This site poses a mixed chemical problem: a binder must cover a largely hydrophobic helix face while accommodating the polar backbone and scattered charges of the strands beside it. The target is a protein annotated as Acyl-CoA, from unclassified Bacteroidota, or possibly one domain of it.

Target sequence: MLNDRQILFGGNILKWMDEVAYITATRLLKQGVVTISVGNINFIKPFGLGDIIELIGNVTKIGSVKVEVSVMAYRESTETGLKEKAACAKFCFAAVDELNVPKRIDMNKIESQ

Starting design, an 87-residue minibinder: MSSSSSPYTFRLILYMYFIYKGQGYMIAVAIPPNYREDEVLRKVVERLRSIIPDAEPVEPARDGVVRFRTSSGEEIIVRYSIREVEQ

Predicted complex (target, then binder):
Amino acid sequence: MLNDRQILFGGNILKWMDEVAYITATRLLKQGVVTISVGNINFIKPFGLGDIIELIGNVTKIGSVKVEVSVMAYRESTETGLKEKAACAKFCFAAVDELNVPKRIDMNKIESQ
Amino acid sequence: MSSSSSPYTFRLILYMYFIYKGQGYMIAVAIPPNYREDEVLRKVVERLRSIIPDAEPVEPARDGVVRFRTSSGEEIIVRYSIREVEQ
Repeated sequence: MLNDRQILFGGNILKWMDEVAYITATRLLKQGVVTISVGNINFIKPFGLGDIIELIGNVTKIGSVKVEVSVMAYRESTETGLKEKAACAKFCFAAVDELNVPKRIDMNKIESQ
Repeated sequence: MSSSSSPYTFRLILYMYFIYKGQGYMIAVAIPPNYREDEVLRKVVERLRSIIPDAEPVEPARDGVVRFRTSSGEEIIVRYSIREVEQ
């Protein structure tokens, strides 16, 4: 964190992707989750200070207790206006109850959207 | 002299999230620290329409919520908030 200006994109962007993935999962499931793993991490292009950053989280798999969320991060350059895919990662969460104990996902709530 | 201009800069992040066609979406967009509320709302509308071009707001924003409707009658409820993050 203290050296963000020098190594901003590796550490900070993954933290933001995790946050977006977490919110995506909790809003869809309507229950808490905890992160189990992060995979398929790819940093394609660097992010500069002042870039516009768009993170899009999309739930890609729902199991009995686990959910996977793919996050795409896009960079919009303030110099050129181009929006480019700049990073991606896949987040796996376990669904939990209010005591942080693993709990089955209620597919009826999700499918009745 | 104590400096209030820290070597660490803060960025305001506009987070917006909604459900559309059974999928959860989250957009996080960095905004200038001096954005007014109306500028924030314009950004929310702009970003939603980049995904759902025919979405129209149907009432004034209230308490971090803006309701939209598409031409097919689908309602989208966008929740948004602003967070300060260190860079």

Every structure and outcome here reflects a computed view of the interface, not a laboratory measurement. All mutations were in the binder.

## Variant 1

For glutamine 23 to histidine, isoleucine 27 to aspartate and valine 29 to tyrosine, the prediction was greatly impaired binding relative to the start. All three lay on the binder's second strand, where Val29 had rested against target Ile52. The variant could not be placed reliably, perhaps partly because Asp27 brought negative charge near target Glu54.

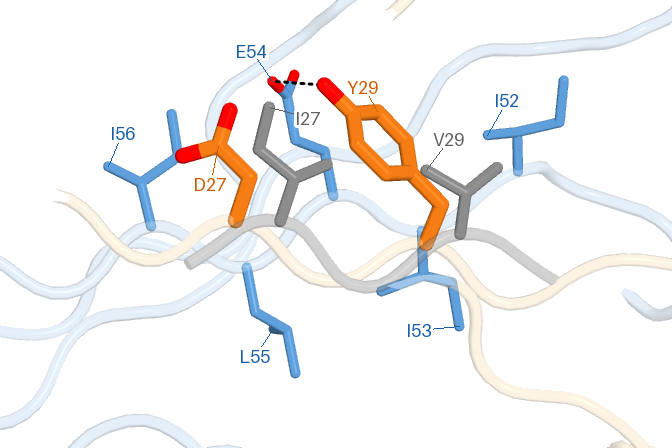
Isoleucine 27 to aspartate and valine 29 to tyrosine near target Ile52 and Glu54, with old side chains gray, new ones orange and target residues blue. The close-ups each come from a single predicted structure, whose polar contacts are dashed; the text follows the consensus of the predictions, so the two can differ.

## Variant 2

The computed binding call for isoleucine 13 to valine, isoleucine 27 to phenylalanine and arginine 47 to tyrosine was a loss. Binder Ile13 had made no lasting contact, while Ile27 and the helix residue Arg47 had grazed target Glu54 and Glu76, respectively. No dependable pose emerged, and those faint contacts did not explain why.

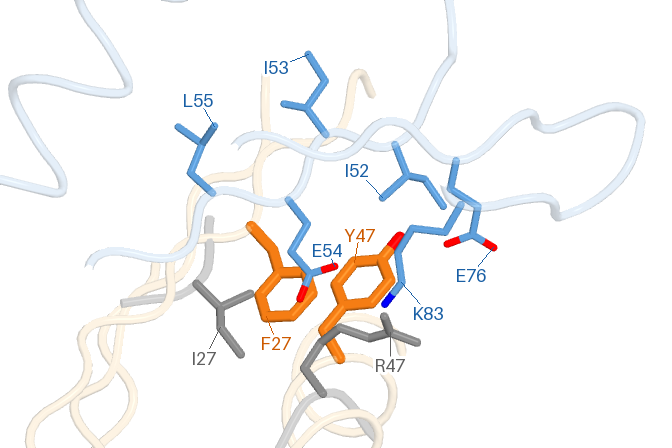
Arginine 47 to tyrosine and isoleucine 27 to phenylalanine near target Glu54, Glu76 and Lys83.

## Variant 3

With arginine 47 to tyrosine and glutamate 86 to glycine, the design was predicted to perform worse than the current lead, still the start. Binder loop residue Glu86 had only brushed target Asn12. Placement was again uncertain, possibly because position 47 had again lost its positive charge beside an acidic patch.

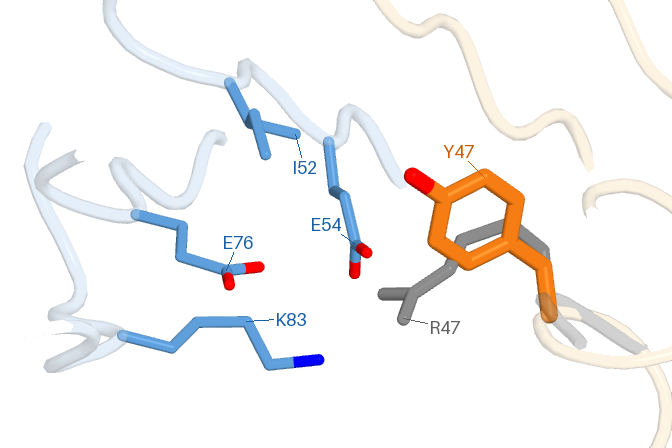
Arginine 47 to tyrosine, laid onto the earlier pose, near target Glu54 and Glu76.

## Variant 4

For serine 6 to alanine, glycine 24 to alanine, alanine 30 to glutamine and valine 85 to methionine, predicted affinity improved, making this the current lead. Binder Gly24 had only skimmed the surface. In a shifted pose, Ala24 nestled against target Leu28 and Val59, and its backbone hydrogen-bonded to target Asn58 and the Val59 backbone. Alanine plausibly steadied the strand while filling a small hydrophobic space.

Binder Met85 and Ile13 also settled against target Trp16, so credit could not be assigned to one mutation. Binder Gln30 touched lightly, and Ala6 stayed clear.

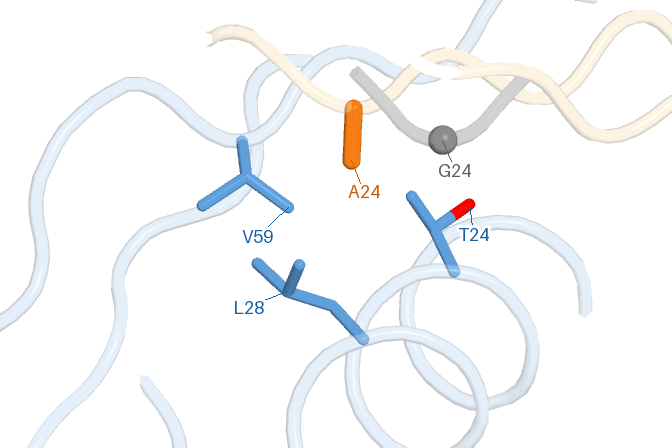
Glycine 24 to alanine beside target Thr24, Leu28 and Val59.

## Variant 5

Modelling methionine 1 to phenylalanine, alanine 28 to methionine, glutamine 30 to glutamate and arginine 47 to methionine gave impaired binding. In a different pose, binder residue 28 switched its backbone pairing from target Leu55 to Ile53, suggesting that added bulk disturbed the strand alignment. Binder Met47 lay against target Ile52, giving up arginine's salt bridge to target Glu54.

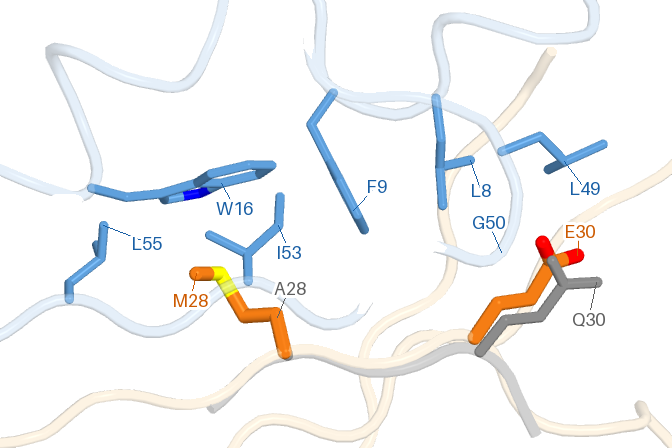
Alanine 28 to methionine and glutamine 30 to glutamate near target Trp16, Gly50 and Ile53, with the old binder laid onto the new pose.

## Variant 6

The predicted result for tyrosine 15 to tryptophan and isoleucine 27 to valine was a loss. On the binder's first strand, Trp15 kept contact with target Ile23 and added Val20, but lacked tyrosine's hydrogen bond to target Trp16. Binder Val27 still met target Glu54 and Ile56. The missing bond or valine's smaller surface may have been responsible.

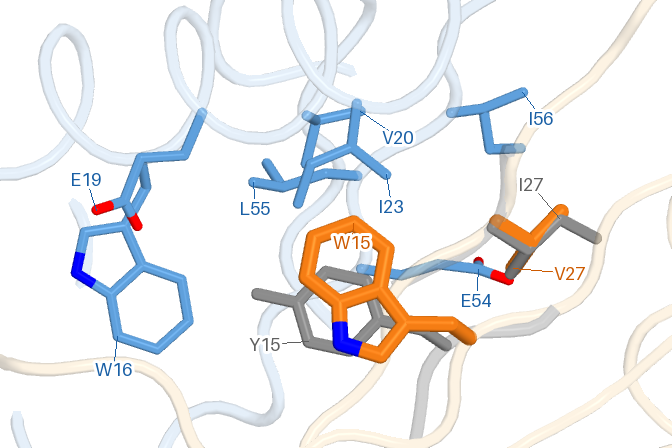
Tyrosine 15 to tryptophan and isoleucine 27 to valine near target Trp16, Ile23 and Ile56.

## Variant 7

The form carrying tyrosine 15 to lysine, tyrosine 17 to phenylalanine, tyrosine 25 to glycine and isoleucine 27 to methionine was predicted to perform far worse than the current lead. These tyrosines had covered target Ile23, Arg27 and Asn58, respectively. Losing aromatic surface and putting flexible glycine in the pairing strand could explain why no convincing complex formed.

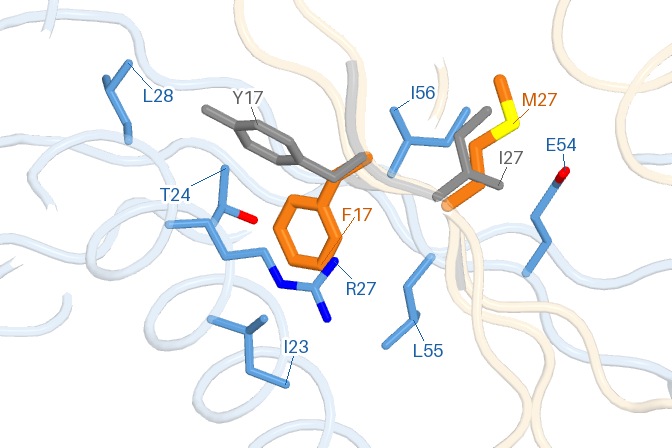
Tyrosine 17 to phenylalanine and isoleucine 27 to methionine, laid onto the earlier pose, near target Arg27 and Ile56.

## Variant 8

With glutamine 23 to glutamate and methionine 26 to proline, expected affinity declined sharply. Binder Gln23 had hydrogen-bonded to target Asn58. Binder Met26 had lain across target Val20, Ile23, Thr24 and Arg27 while pairing with the backbone of target Gly57. Proline lacks an amide hydrogen and distorts strands, a likely reason the pose became unresolved.

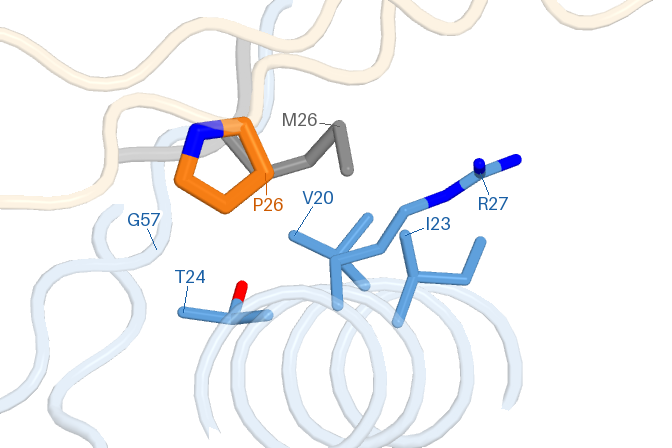
Methionine 26 to proline beside target Val20, Ile23 and Gly57.

## Variant 9

Model output for arginine 11 to tyrosine, tyrosine 17 to phenylalanine and methionine 26 to arginine was severely impaired binding. Binder loop residue Arg11 had merely grazed target Trp16, whereas Met26 had occupied a mostly nonpolar patch. Burying a charge there was probably costly, though no trustworthy pose was available to show it.

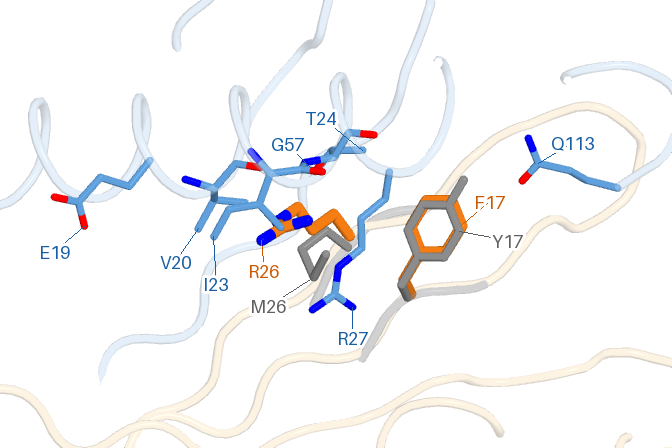
Methionine 26 to arginine and tyrosine 17 to phenylalanine, laid onto the earlier pose, near target Val20, Ile23 and Arg27.

## Variant 10

The computed call for methionine 1 to phenylalanine, alanine 24 to tryptophan and alanine 28 to tyrosine was a large loss. The alanines had paired with the backbones of target Val59 and Leu55. The variant found no secure placement, suggesting that large rings kept the strands apart.

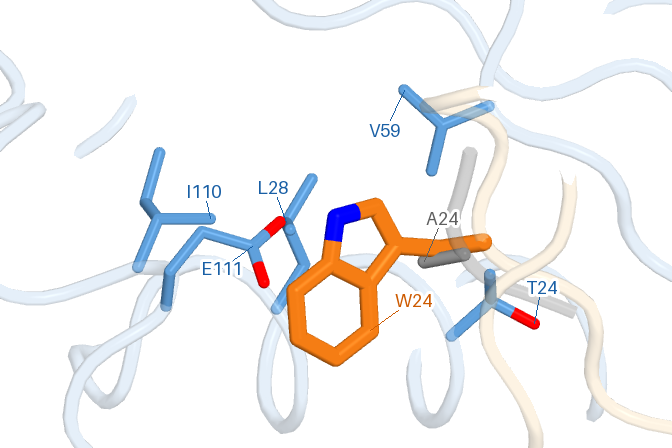
Alanine 24 to tryptophan beside target Leu28, Val59 and Ile110.

## Variant 11

With phenylalanine 10 to tyrosine and arginine 47 to lysine, the design was predicted to perform better than the current lead and replaced it. Binder loop position 10, previously without a stable contact, now leaned on target Ile52. Binder Lys47 kept the salt bridge to target Glu54 and added one to Glu76, apparently fitting this acidic pair better. Binder Gln30 also gained packing against target Trp16 and hydrogen bonds to the target Ile53 backbone.

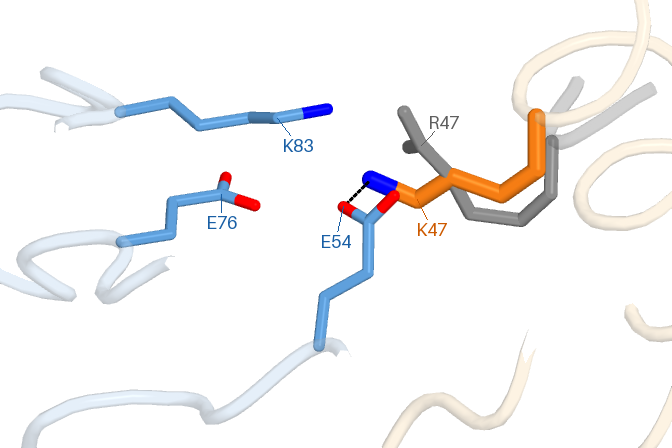
Arginine 47 to lysine beside target Glu54, Glu76 and Lys83.

## Variant 12

For serine 5 to glycine, tyrosine 10 to leucine and alanine 24 to arginine, predicted affinity fell steeply. Binder Tyr10 had contacted target Ile52, and Ala24 had sat against target Leu28 and Val59. As with tryptophan at position 24, the pose was indeterminate, consistent with too little room there.

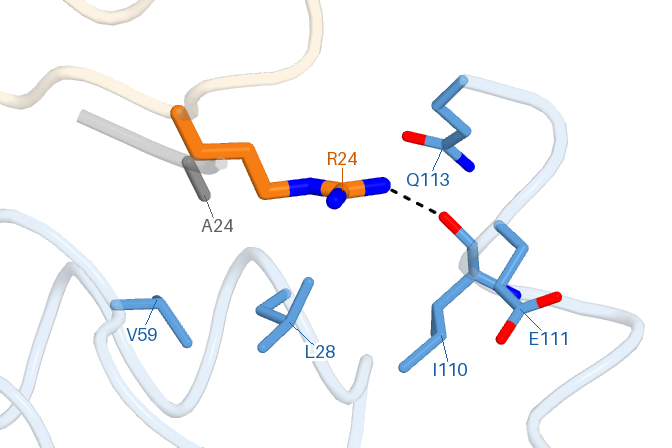
Alanine 24 to arginine beside target Leu28, Val59 and Glu111.

## Variant 13

Modelling methionine 26 to tryptophan, alanine 28 to tyrosine and arginine 83 to lysine gave greatly impaired binding. Binder Arg83 had been near the like-charged target Arg27, and lysine retained that charge. Crowding where binder residues 26 and 28 had paired with target Gly57 and Leu55 seemed the likelier reason no reliable complex appeared.

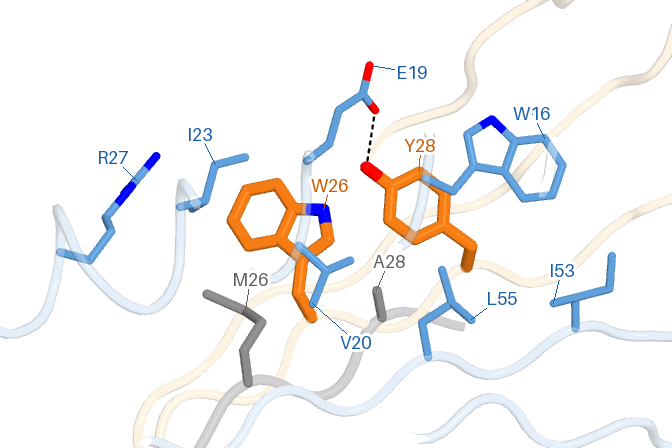
Methionine 26 to tryptophan and alanine 28 to tyrosine near target Trp16, Val20 and Leu55.

## Variant 14

The predicted call for tyrosine 15 to methionine, alanine 28 to glutamate and arginine 79 to histidine was a large loss. Binder positions 15 and 79 touched lightly before and after. Binder Glu28 kept its backbone pairing and hydrogen-bonded to target Trp16, but pressed against nonpolar target Val20, where shedding water from a carboxylate was probably expensive. Binder Met26 also lost target Arg27, and Lys47 its bridge to target Glu76.

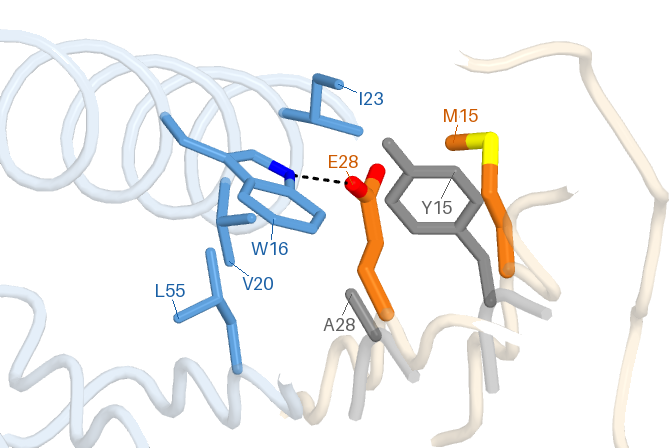
Alanine 28 to glutamate and tyrosine 15 to methionine near target Trp16, Val20 and Ile23.

## Variant 15

The form with methionine 26 to leucine, proline 33 to glutamate and glutamate 86 to proline was predicted to outperform the current lead and was carried forward. Binder Leu26 no longer reached target Arg27 but retained target Val20, Ile23, Thr24 and the Gly57 backbone bond. Branched, less flexible leucine may have suited this patch, although the loop mutations, both off the interface, could have contributed. Binder Tyr10 gained target Thr78, and Ala24 regained its bond to target Asn58.

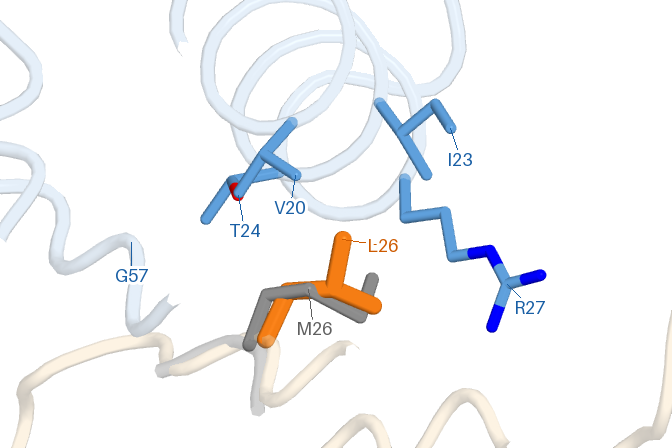
Methionine 26 to leucine beside target Val20, Ile23 and Thr24.

## Variant 16

With lysine 47 to arginine and arginine 79 to aspartate, computed affinity declined greatly. Asp79, on the binder's fourth strand, turned a glancing contact with target Arg27 into a salt bridge. However, the pose shifted, and binder Arg47 lost lysine's bridges to target Glu54 and Glu76. Binder Tyr10, Gln23 and Gln30 also lost contacts, and together these losses apparently outweighed the new charge pair.

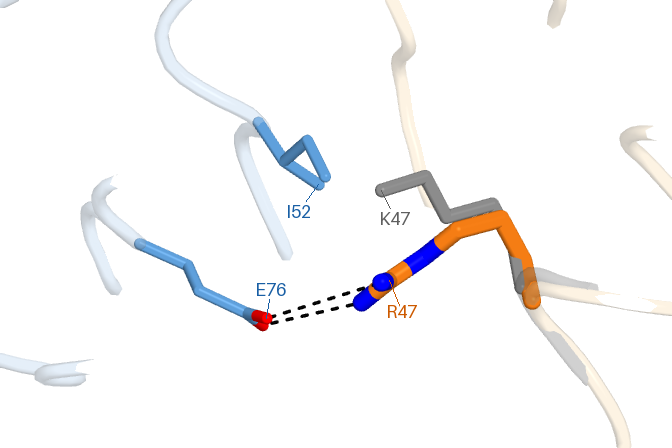
Lysine 47 to arginine near target Ile52 and Glu76, with the old binder laid onto the new pose.

## Variant 17

Model output for tyrosine 10 to phenylalanine and glutamine 30 to alanine was strongly impaired binding. Binder Phe10 kept target Ile52 but lost Thr78. Binder Ala30 kept backbone pairing with target Ile53 but lost glutamine's side-chain hydrogen bond and its packing against target Trp16 and Ile53. The pose shifted and binder Gln23 released target Asn58, suggesting that one or both polar side chains had helped position the strand.

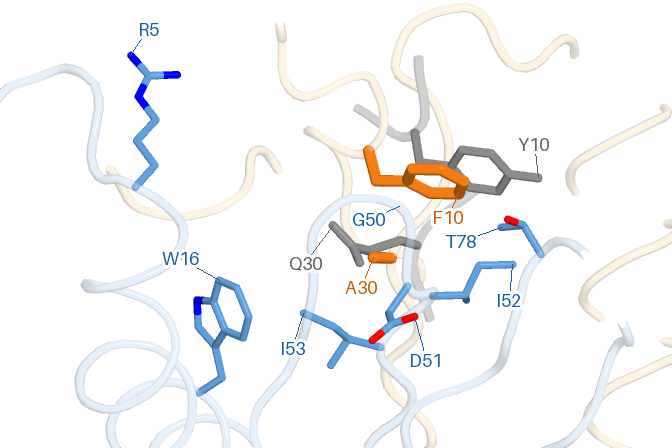
Glutamine 30 to alanine and tyrosine 10 to phenylalanine near target Trp16, Ile53 and Thr78.

## What the predictions favored

Variant 15, which retained the mutations of variants 4 and 11, was the overall best and was predicted to bind far better than the start.

Final sequence: MSSSSAPYTYRLILYMYFIYKGQAYLIAVQIPENYREDEVLRKVVEKLRSIIPDAEPVEPARDGVVRFRTSSGEEIIVRYSIREMPQ

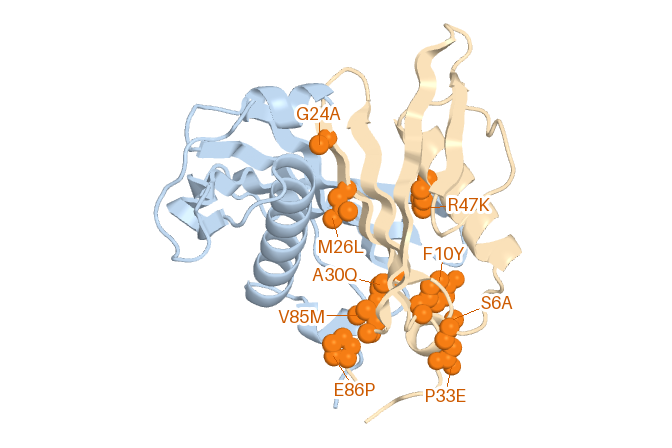
The final complex, with the target pale blue, the binder pale orange and side chains differing from the start as orange spheres.

No mutation was tested alone, so individual preferences remain inferences. The predictions favored a binder strand pairing through positions 24, 26, 28 and 30 with target Val59, Gly57, Leu55 and Ile53. They preferred small alanines at 24 and 28, a medium aliphatic side chain at 26 and glutamine at 30. Around that strand, binder Ile13, Tyr15 and Tyr17 covered the target helix, Ile27 lay against target Ile56, and Tyr10 reached target Ile52 and Thr78. Binder Lys47 matched target Glu54 and Glu76, and binder Arg83 matched target Glu19.

The predictions argued against large rings or charges at binder positions 24, 26 and 28, against proline or glycine within that strand, and against giving up lysine beside the target's acidic pair.